The target is an HD domain-containing protein from Algoriphagus aquimarinus.

Target sequence: MQGYRTLRKRVLSNLEANLPKSLTYHALDHTLDVLNVCNQYIRREKLSEEDRYLLRMGAIVHDMGFLKGSSNHEEVGAGMAEIIMKDLGVKPKAIEQVKGLVMATKIPQSPKNHLQRIICDADLDYLGRQDYPEISEKLFEELKNMNVISTPQQWKDLQINFLKAHQYHTPFAIKNREPQKQIWLKKLLAS

Starting minibinder sequence: QTPEEAAREFRRLVREFIRLAKQGVPPDSPEMRRILAAIDAFLARNPDYLFAFFIIRFAYGSR

Here is the predicted structure of the unmutated complex.
């Protein structure tokens, strides 16, 4: 894999050292969670060598834009990733595919191919997992740090509406994550 | 404009957007267009709030 191990090391080190402390959800842990979920899709679907590295590179770089602030972080991150990938000799077509993966994670998600569907679902895999409460609390703290949301009732309402609006894209997530997501939604509605 | 003033303005605009969205006011109504225009003007001055607004717009504006 051309340049992958160097890209991973540079980007993860940069995220660990330099992400603003106020980003409690968009932290290194989130990037690692998304990468881990992408690796599960890679193993489960037996993706080609090229596709596995495209997906891993996309996962690693998808939130780099938060190093420059929250504004248009996908576009900013795609540009930052392109600079590094060119320096590492990644082929132009692969660079464009990785940028497409990053852009696909922008909400509302509109993935155009299978790798884009995977990274979109990996980015929001936690919505249909048992650790949703722990991870969602990190997002609540982050939104409070930004002065966007201040009360538990506002947060409960935002979660309900986000879960209603969200749709998984892959057959795996529709079958295996959507049911648990609906359980979380029902619990929020009953509370 | 101080950061505290920006945060108060953002919360006020977002509260109005959510209120209208929950009432079922369409995005193309005069009321909603006025609020979205005010939010757009705010975001042009305060671009760090863009991500937060995208979450809110997705949650309440998707219907």
């Amino acid at each position: 894999m051309q340049g992958y191990r160097t890209l991973r090391k540079r980007v993860l080190s940069n995220l660990e050292a330099n992400l603003p402390k106020s980003l409690t959800y968009h932290a290194l842990d989130h990037t690692l969670d998304v990468l881990n979920v992408c690796n599960q899709y890679i193993r489960r679907e037996k993706l080609s060598e090229e596709d596995r590295y495209l997906l891993r590179m996309g996962a690693i770089v998808h939130d780099m834009g938060f190093l420059k602030g929250s504004s248009n972080h996908e576009e900013v991150g795609a540009g930052m990733a392109e600079i590094i990938m060119k320096d590492l000799g990644v082929k132009p077509k692969a660079i464009e595919q990785v940028k497409g993966l990053v852009m696909a994670t922008k909400i509302p998600q509109s993935p155009k191919n299978h790798l884009q569907r995977i990274i979109c679902d990996a980015d929001l895999d936690y919505l249909g997992r048992q650790d949703y409460p722990e991870i969602s609390e990190k997002l609540f703290e982050e939104l409070k740090n930004m002065n966007v949301i201040s009360t538990p009732q506002q947060w409960k309402d935002l979660q309900i509406n986000f879960l209603k609006a969200h749709q998984y894209h892959t057959p795996f997530a529709i079958k295996n994550r959507e049911p648990q997501k609906q359980i979380w939604l029902k619990k929020l509605l009953a509370s | 404009q101080t950061p505290e003033e920006a945060a108060r303005e953002f919360r006020r605009l977002v509260r109005e957007f959510i209120r209208l969205a929950k009432q079922g006011v369409p995005p193309d109504s005069p009321e909603m267009r006025r609020i979205l225009a005010a939010i757009d003007a705010f975001l042009a001055r305060n671009p760090d709030y863009l991500f937060a607004f995208f979450i809110i717009r997705f949650a309440y504006g998707s219907r």

All structures and binding outcomes here are computer predictions, not measurements.

## Mutant 1

Problem: How do the binder mutations K22->S and I55->V alter the interaction with the target?

Solution: The predicted interaction is diminished, so the starting design remains the running best. In binder helix 1, S22 cannot replace the salt bridge from K22 to target D157, and binder Y60 loses its hold on D157 too. In helix 3, V55 still meets target L158 and F162, as isoleucine does. This points to the loss around D157, though neither mutation is tested alone.

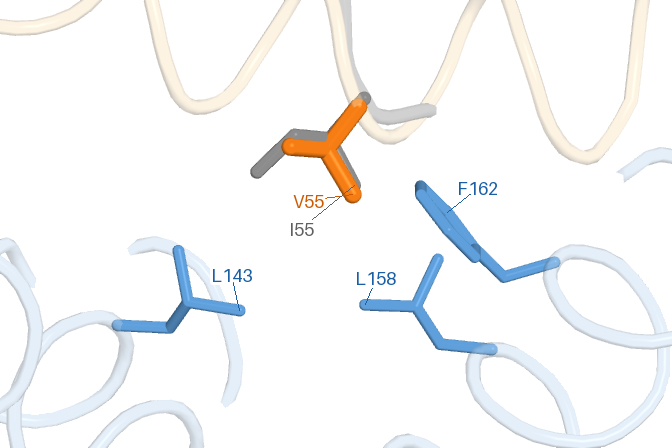
I55->V near target L143, L158 and F162, with the old side chain gray, the new one orange and target residues blue. Only one of the repeated predictions is pictured each time, with dashes for its possible hydrogen bonds; a bond that most other predictions lack is treated as absent in the text.

## Mutant 2

Problem: Does F58->H leave binding unchanged?

Solution: No, predicted binding drops sharply. F58, in binder helix 3, nestles among target I107, P108, F162, A165 and H166. Histidine is smaller and more polar, probably a poor match for this largely hydrophobic patch. The mutant cannot be placed reliably, so its contacts are unknown.

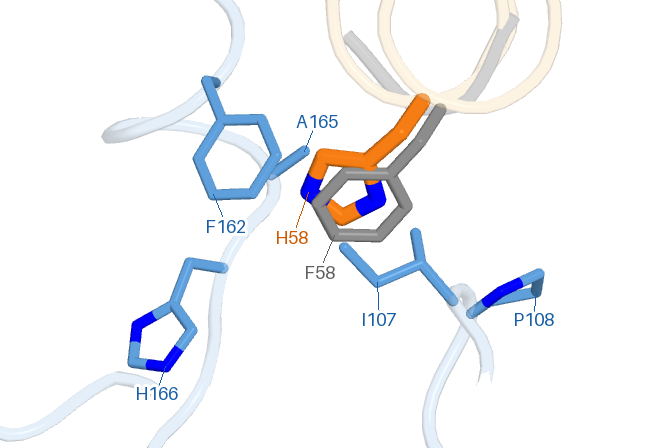
F58->H overlaid on the earlier pose, with target I107, P108, F162, A165 and H166.

## Mutant 3

Problem: Does Y60->W affect how the binder binds the target?

Solution: It seems to: modelled binding weakens. Binder Y60 lies against target D157, L158 and N161, hydrogen bonding to D157 and the L158 backbone. Tryptophan keeps these neighbours but trades both bonds for one to N161, and binder K22 loses its salt bridge. The tyrosine hydroxyl may matter more here than a bigger ring.

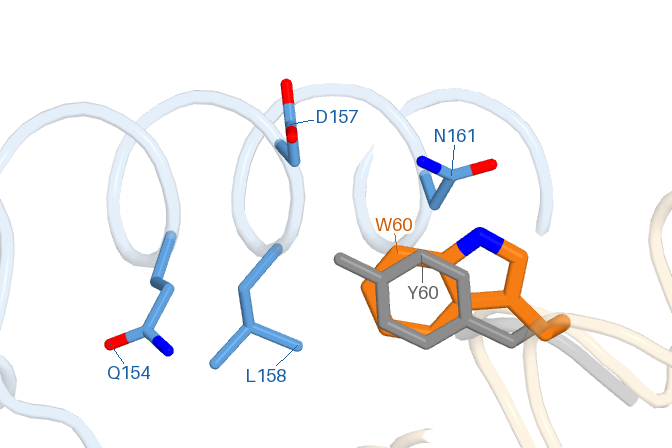
Y60->W beside target Q154, D157, L158 and N161.

## Mutant 4

Problem: Is binding preserved in the A52->V mutant?

Solution: It is predicted to be preserved and improved. A52, in binder helix 3, reaches only target V148, whereas valine also reaches L143 and M146. Its two extra methyl groups plausibly fill spare room on this hydrophobic surface. This mutant becomes the running best.

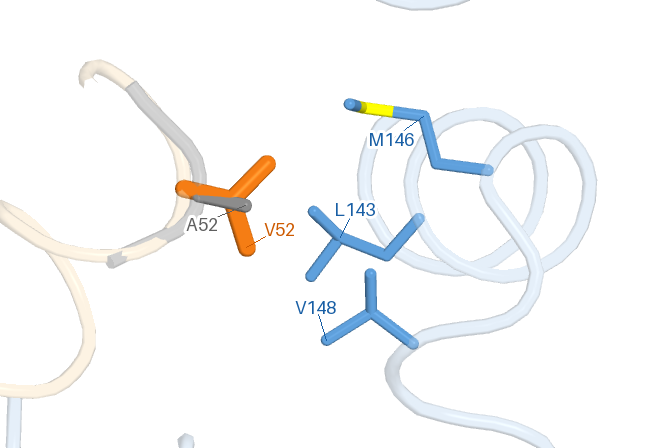
A52->V with target L143, M146 and V148.

## Mutant 5

Problem: What is the effect of F51->K and Y60->L on binding?

Solution: Very unfavourable: predicted binding suffers greatly, and no dependable bound structure emerges. Lysine puts a charge where binder F51 meets target H26, F66 and H73, while leucine lacks the hydroxyl that binder Y60 offers target D157. Either change could be responsible.

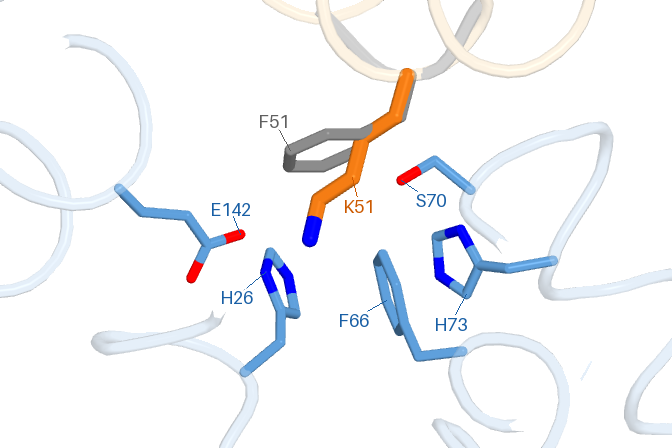
F51->K overlaid on the earlier pose, with target H26, F66, H73 and E142.

## Mutant 6

Problem: How does D48->E alter the interaction?

Solution: It leaves the predicted interaction essentially unaltered. Binder D48 only grazes target G69, S70, S71 and M146. E48 hydrogen bonds to target S70 through its own backbone, so the longer acidic side chain probably adds little. The running best keeps D48.

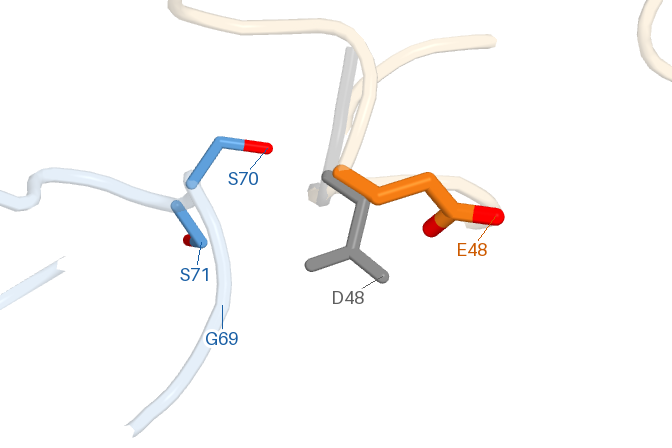
D48->E next to target G69, S70 and S71.

## Mutant 7

Problem: Do F51->M and V52->F leave binding unchanged?

Solution: No, computed binding goes far down, and the binder's placement becomes uncertain. Methionine removes the ring facing target H26, F66 and H73. Phenylalanine may be too bulky where valine fits against target L143, M146 and V148. The two effects cannot be separated.

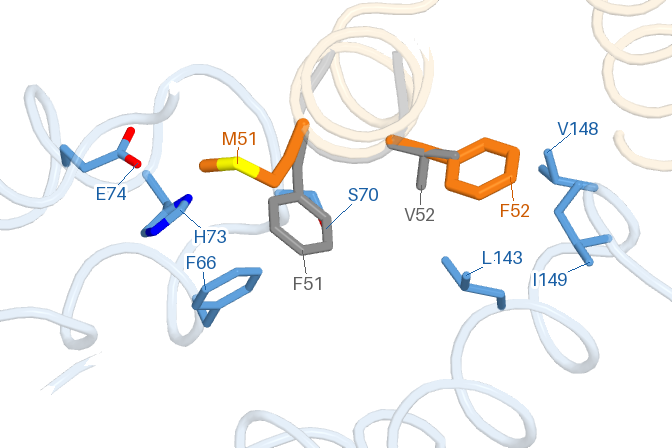
F51->M and V52->F overlaid on the earlier pose, near target F66, H73, L143 and V148.

## Mutant 8

Problem: Does R11->A affect how the binder binds?

Solution: Apparently so: predicted binding weakens. From binder helix 1, R11 hydrogen bonds to the backbone of target N147 and rests against N147 and V148. Alanine merely brushes N147, suggesting that this position benefits from a long side chain able to donate a hydrogen bond.

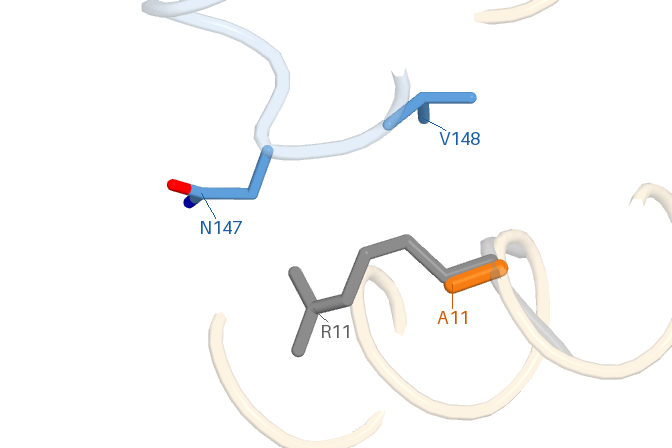
R11->A opposite target N147 and V148.

## Mutant 9

Problem: Is binding preserved with L50->F and F51->Y?

Solution: Preserved and improved, according to the prediction. Binder Y51 keeps the ring against target H26 and F66, exchanges H73 for S70 and M146, and adds a hydrogen bond to E142. Binder F50 settles onto target S71, which leucine hardly reaches. Nearby, binder D48 and Y49 gain hydrogen bonds to the target backbone. The new hydroxyl and the new ring may each help, and both mutations enter the running best.

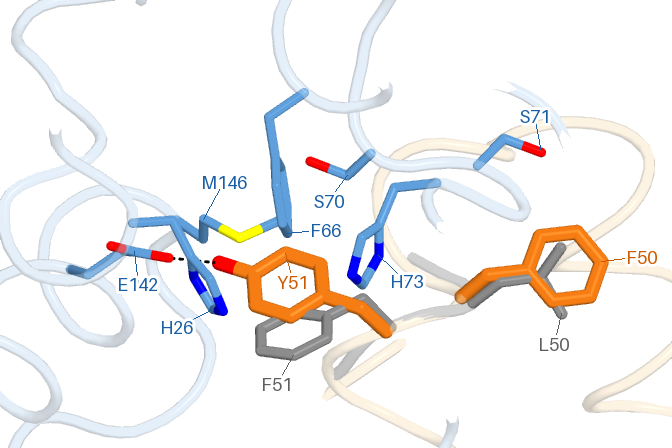
L50->F and F51->Y with target H26, F66, S70, S71, E142 and M146.

## Mutant 10

Problem: How would you characterise the effect of Y51->L and I55->L?

Solution: Strongly unfavourable: modelled binding suffers, leaving no trustworthy pose. Leucine at binder position 51 has neither a ring for target H26 and F66 nor a hydroxyl for E142. At position 55, different branching might also disturb the fit against target L158 and F162.

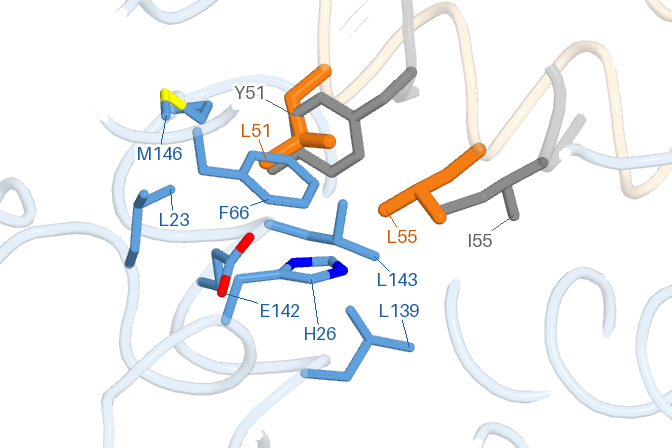
Y51->L and I55->L among target H26, F66, L139, E142 and L143.

## Mutant 11

Problem: How do Y49->S and I55->V alter the interaction?

Solution: The predicted interaction is greatly diminished, and the new contacts cannot be read with confidence. Binder Y49 covers target M146 and V148 and hydrogen bonds to the M146 backbone; serine is probably too small to cover them. Valine also trims the side chain facing target L158 and F162. I55->V appears in mutant 1 as well, but its own share is unknown in both cases.

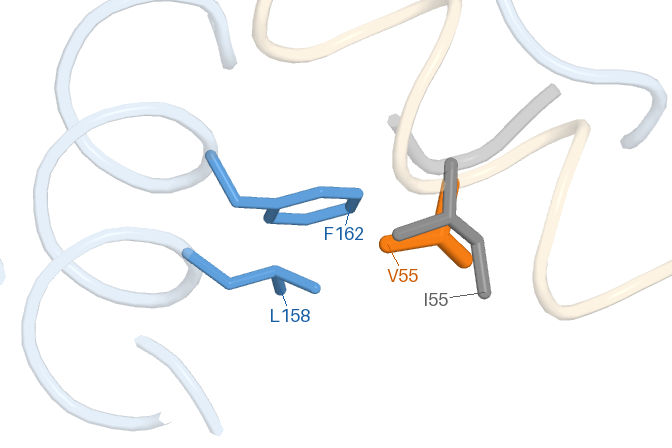
I55->V beside target L158 and F162.

## Mutant 12

Problem: Do R11->K, D48->E and Y51->I leave binding unchanged?

Solution: No, predicted binding falls steeply, with no convincing bound arrangement. D48->E is neutral alone in mutant 6, so suspicion falls on the others. Isoleucine removes the ring against target H26 and F66 and the hydroxyl for E142, while lysine may not reproduce arginine's bond to the target N147 backbone.

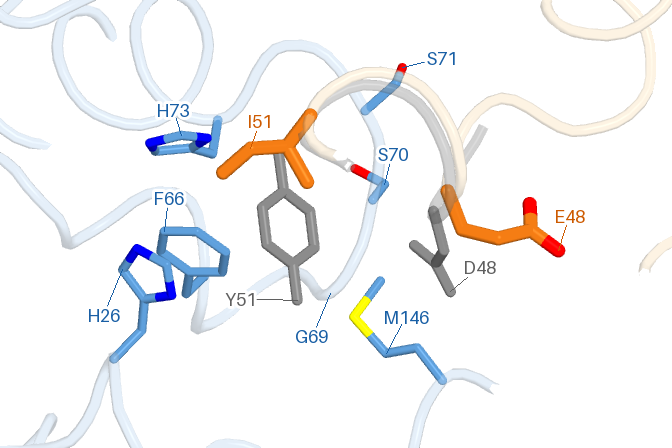
Y51->I and D48->E near target H26, F66, S70, H73 and M146.

## Mutant 13

Problem: Do Y49->W, F54->I and A59->S affect binding?

Solution: They seem to: computed binding is much weaker. Binder W49 adds target N147 to its M146 and V148 contacts but loses the hydrogen bond to the M146 backbone. Binder I54 touches target I107 instead of K106, and the more polar S59 keeps target N161 but loses F162. The binder's K22 salt bridge also disappears, as does packing by its P47 and F50 on target S71. Several small losses may add up.

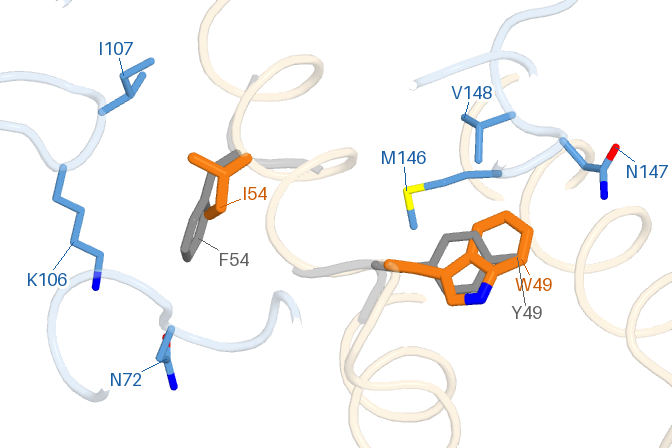
Y49->W and F54->I with target K106, I107, M146, N147 and V148.

## Mutant 14

Problem: Is binding preserved with D48->E, F54->D and I55->R?

Solution: Yes, and it is predicted to improve. Where binder F54 simply leans on target K106, aspartate forms a salt bridge with it. Binder R55 keeps target F162 and exchanges L158 for I107, perhaps using its long hydrocarbon stem as a packing surface. Binder E48 bonds to target S70 through its backbone, as in the neutral mutant 6, so the gain more likely comes from position 54, 55 or both. All three mutations join the running best.

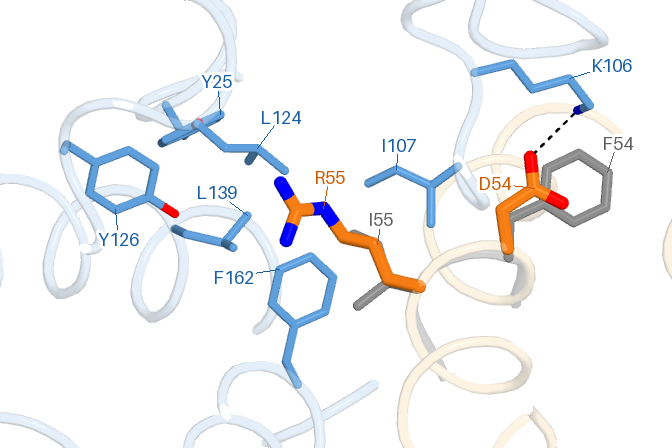
F54->D and I55->R among target Y25, K106, I107, Y126 and F162.

## Mutant 15

Problem: What effect do V14->T and Y49->L have on binding?

Solution: Favourable: predicted binding improves, and both mutations are kept. Position 14, in binder helix 1, makes no lasting target contact before or after, and binder L49 covers target M146 and V148 as tyrosine does. Elsewhere, binder E48 and F50 gain contacts with target S70 and N72 respectively, while binder V52 loses target M146 and binder Y60 loses a bond to the target D157 backbone. These mixed shifts do not clearly explain the gain.

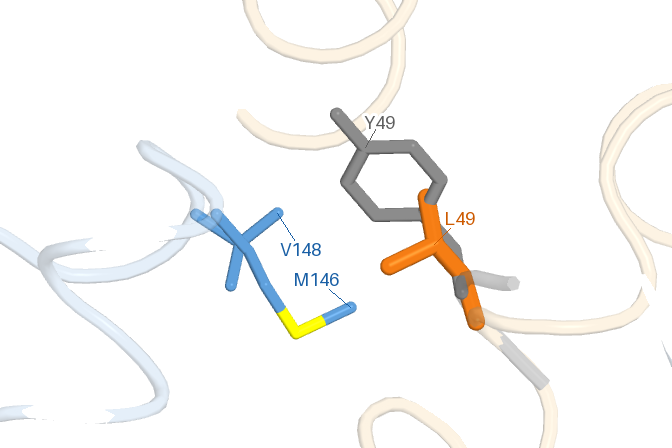
Y49->L against target M146 and V148.

## What the predictions favour

Mutant 15 is the overall best and is predicted to bind far better than the start, with a confidently modelled interface. It carries V14->T, D48->E, Y49->L, L50->F, F51->Y, A52->V, F54->D and I55->R.

Final sequence: QTPEEAAREFRRLTREFIRLAKQGVPPDSPEMRRILAAIDAFLARNPELFYVFDRIRFAYGSR

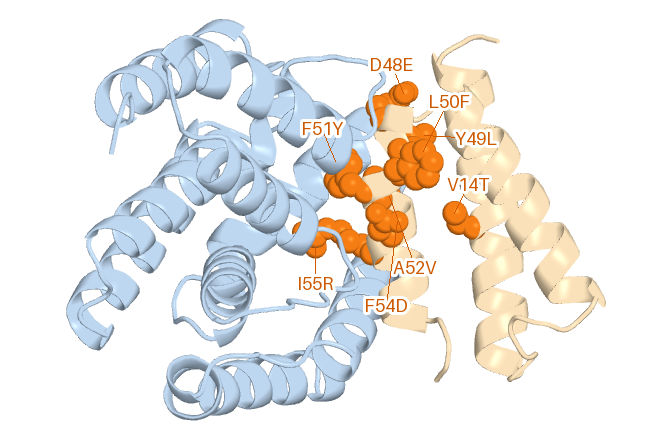
The whole final complex, with the target pale blue, the binder pale orange and side chains that differ from the start as orange spheres.

Binder helix 3 carries most of the interface, and the predictions favour three aromatic anchors along it: Y51 against target H26 and F66 with a bond to E142, F58 in the hydrophobic patch around target I107 and F162, and Y60 bonded to target D157. Medium-sized hydrophobic residues, L49 and V52, suit the target's L143, M146 and V148 surface. From helix 1, long basic side chains at 11 and 22 reach the target's N147 backbone and D157 respectively.

Favoured in combination with other mutations are a ring at binder position 50 beside target S71 and N72, an acid at 54 facing target K106, and arginine at 55 along target I107 and F162. A hydrophobic contact can therefore sometimes give way to a charged one.

The predictions argue against histidine at binder position 58, tryptophan at 60 and alanine at 11. With less certainty about cause, they also discourage serine at 49 or 59, a bulky ring at 52 and anything that breaks the K22 salt bridge. Keep position 51 aromatic: every mutant without that ring is predicted to bind far worse, although each carries other mutations too.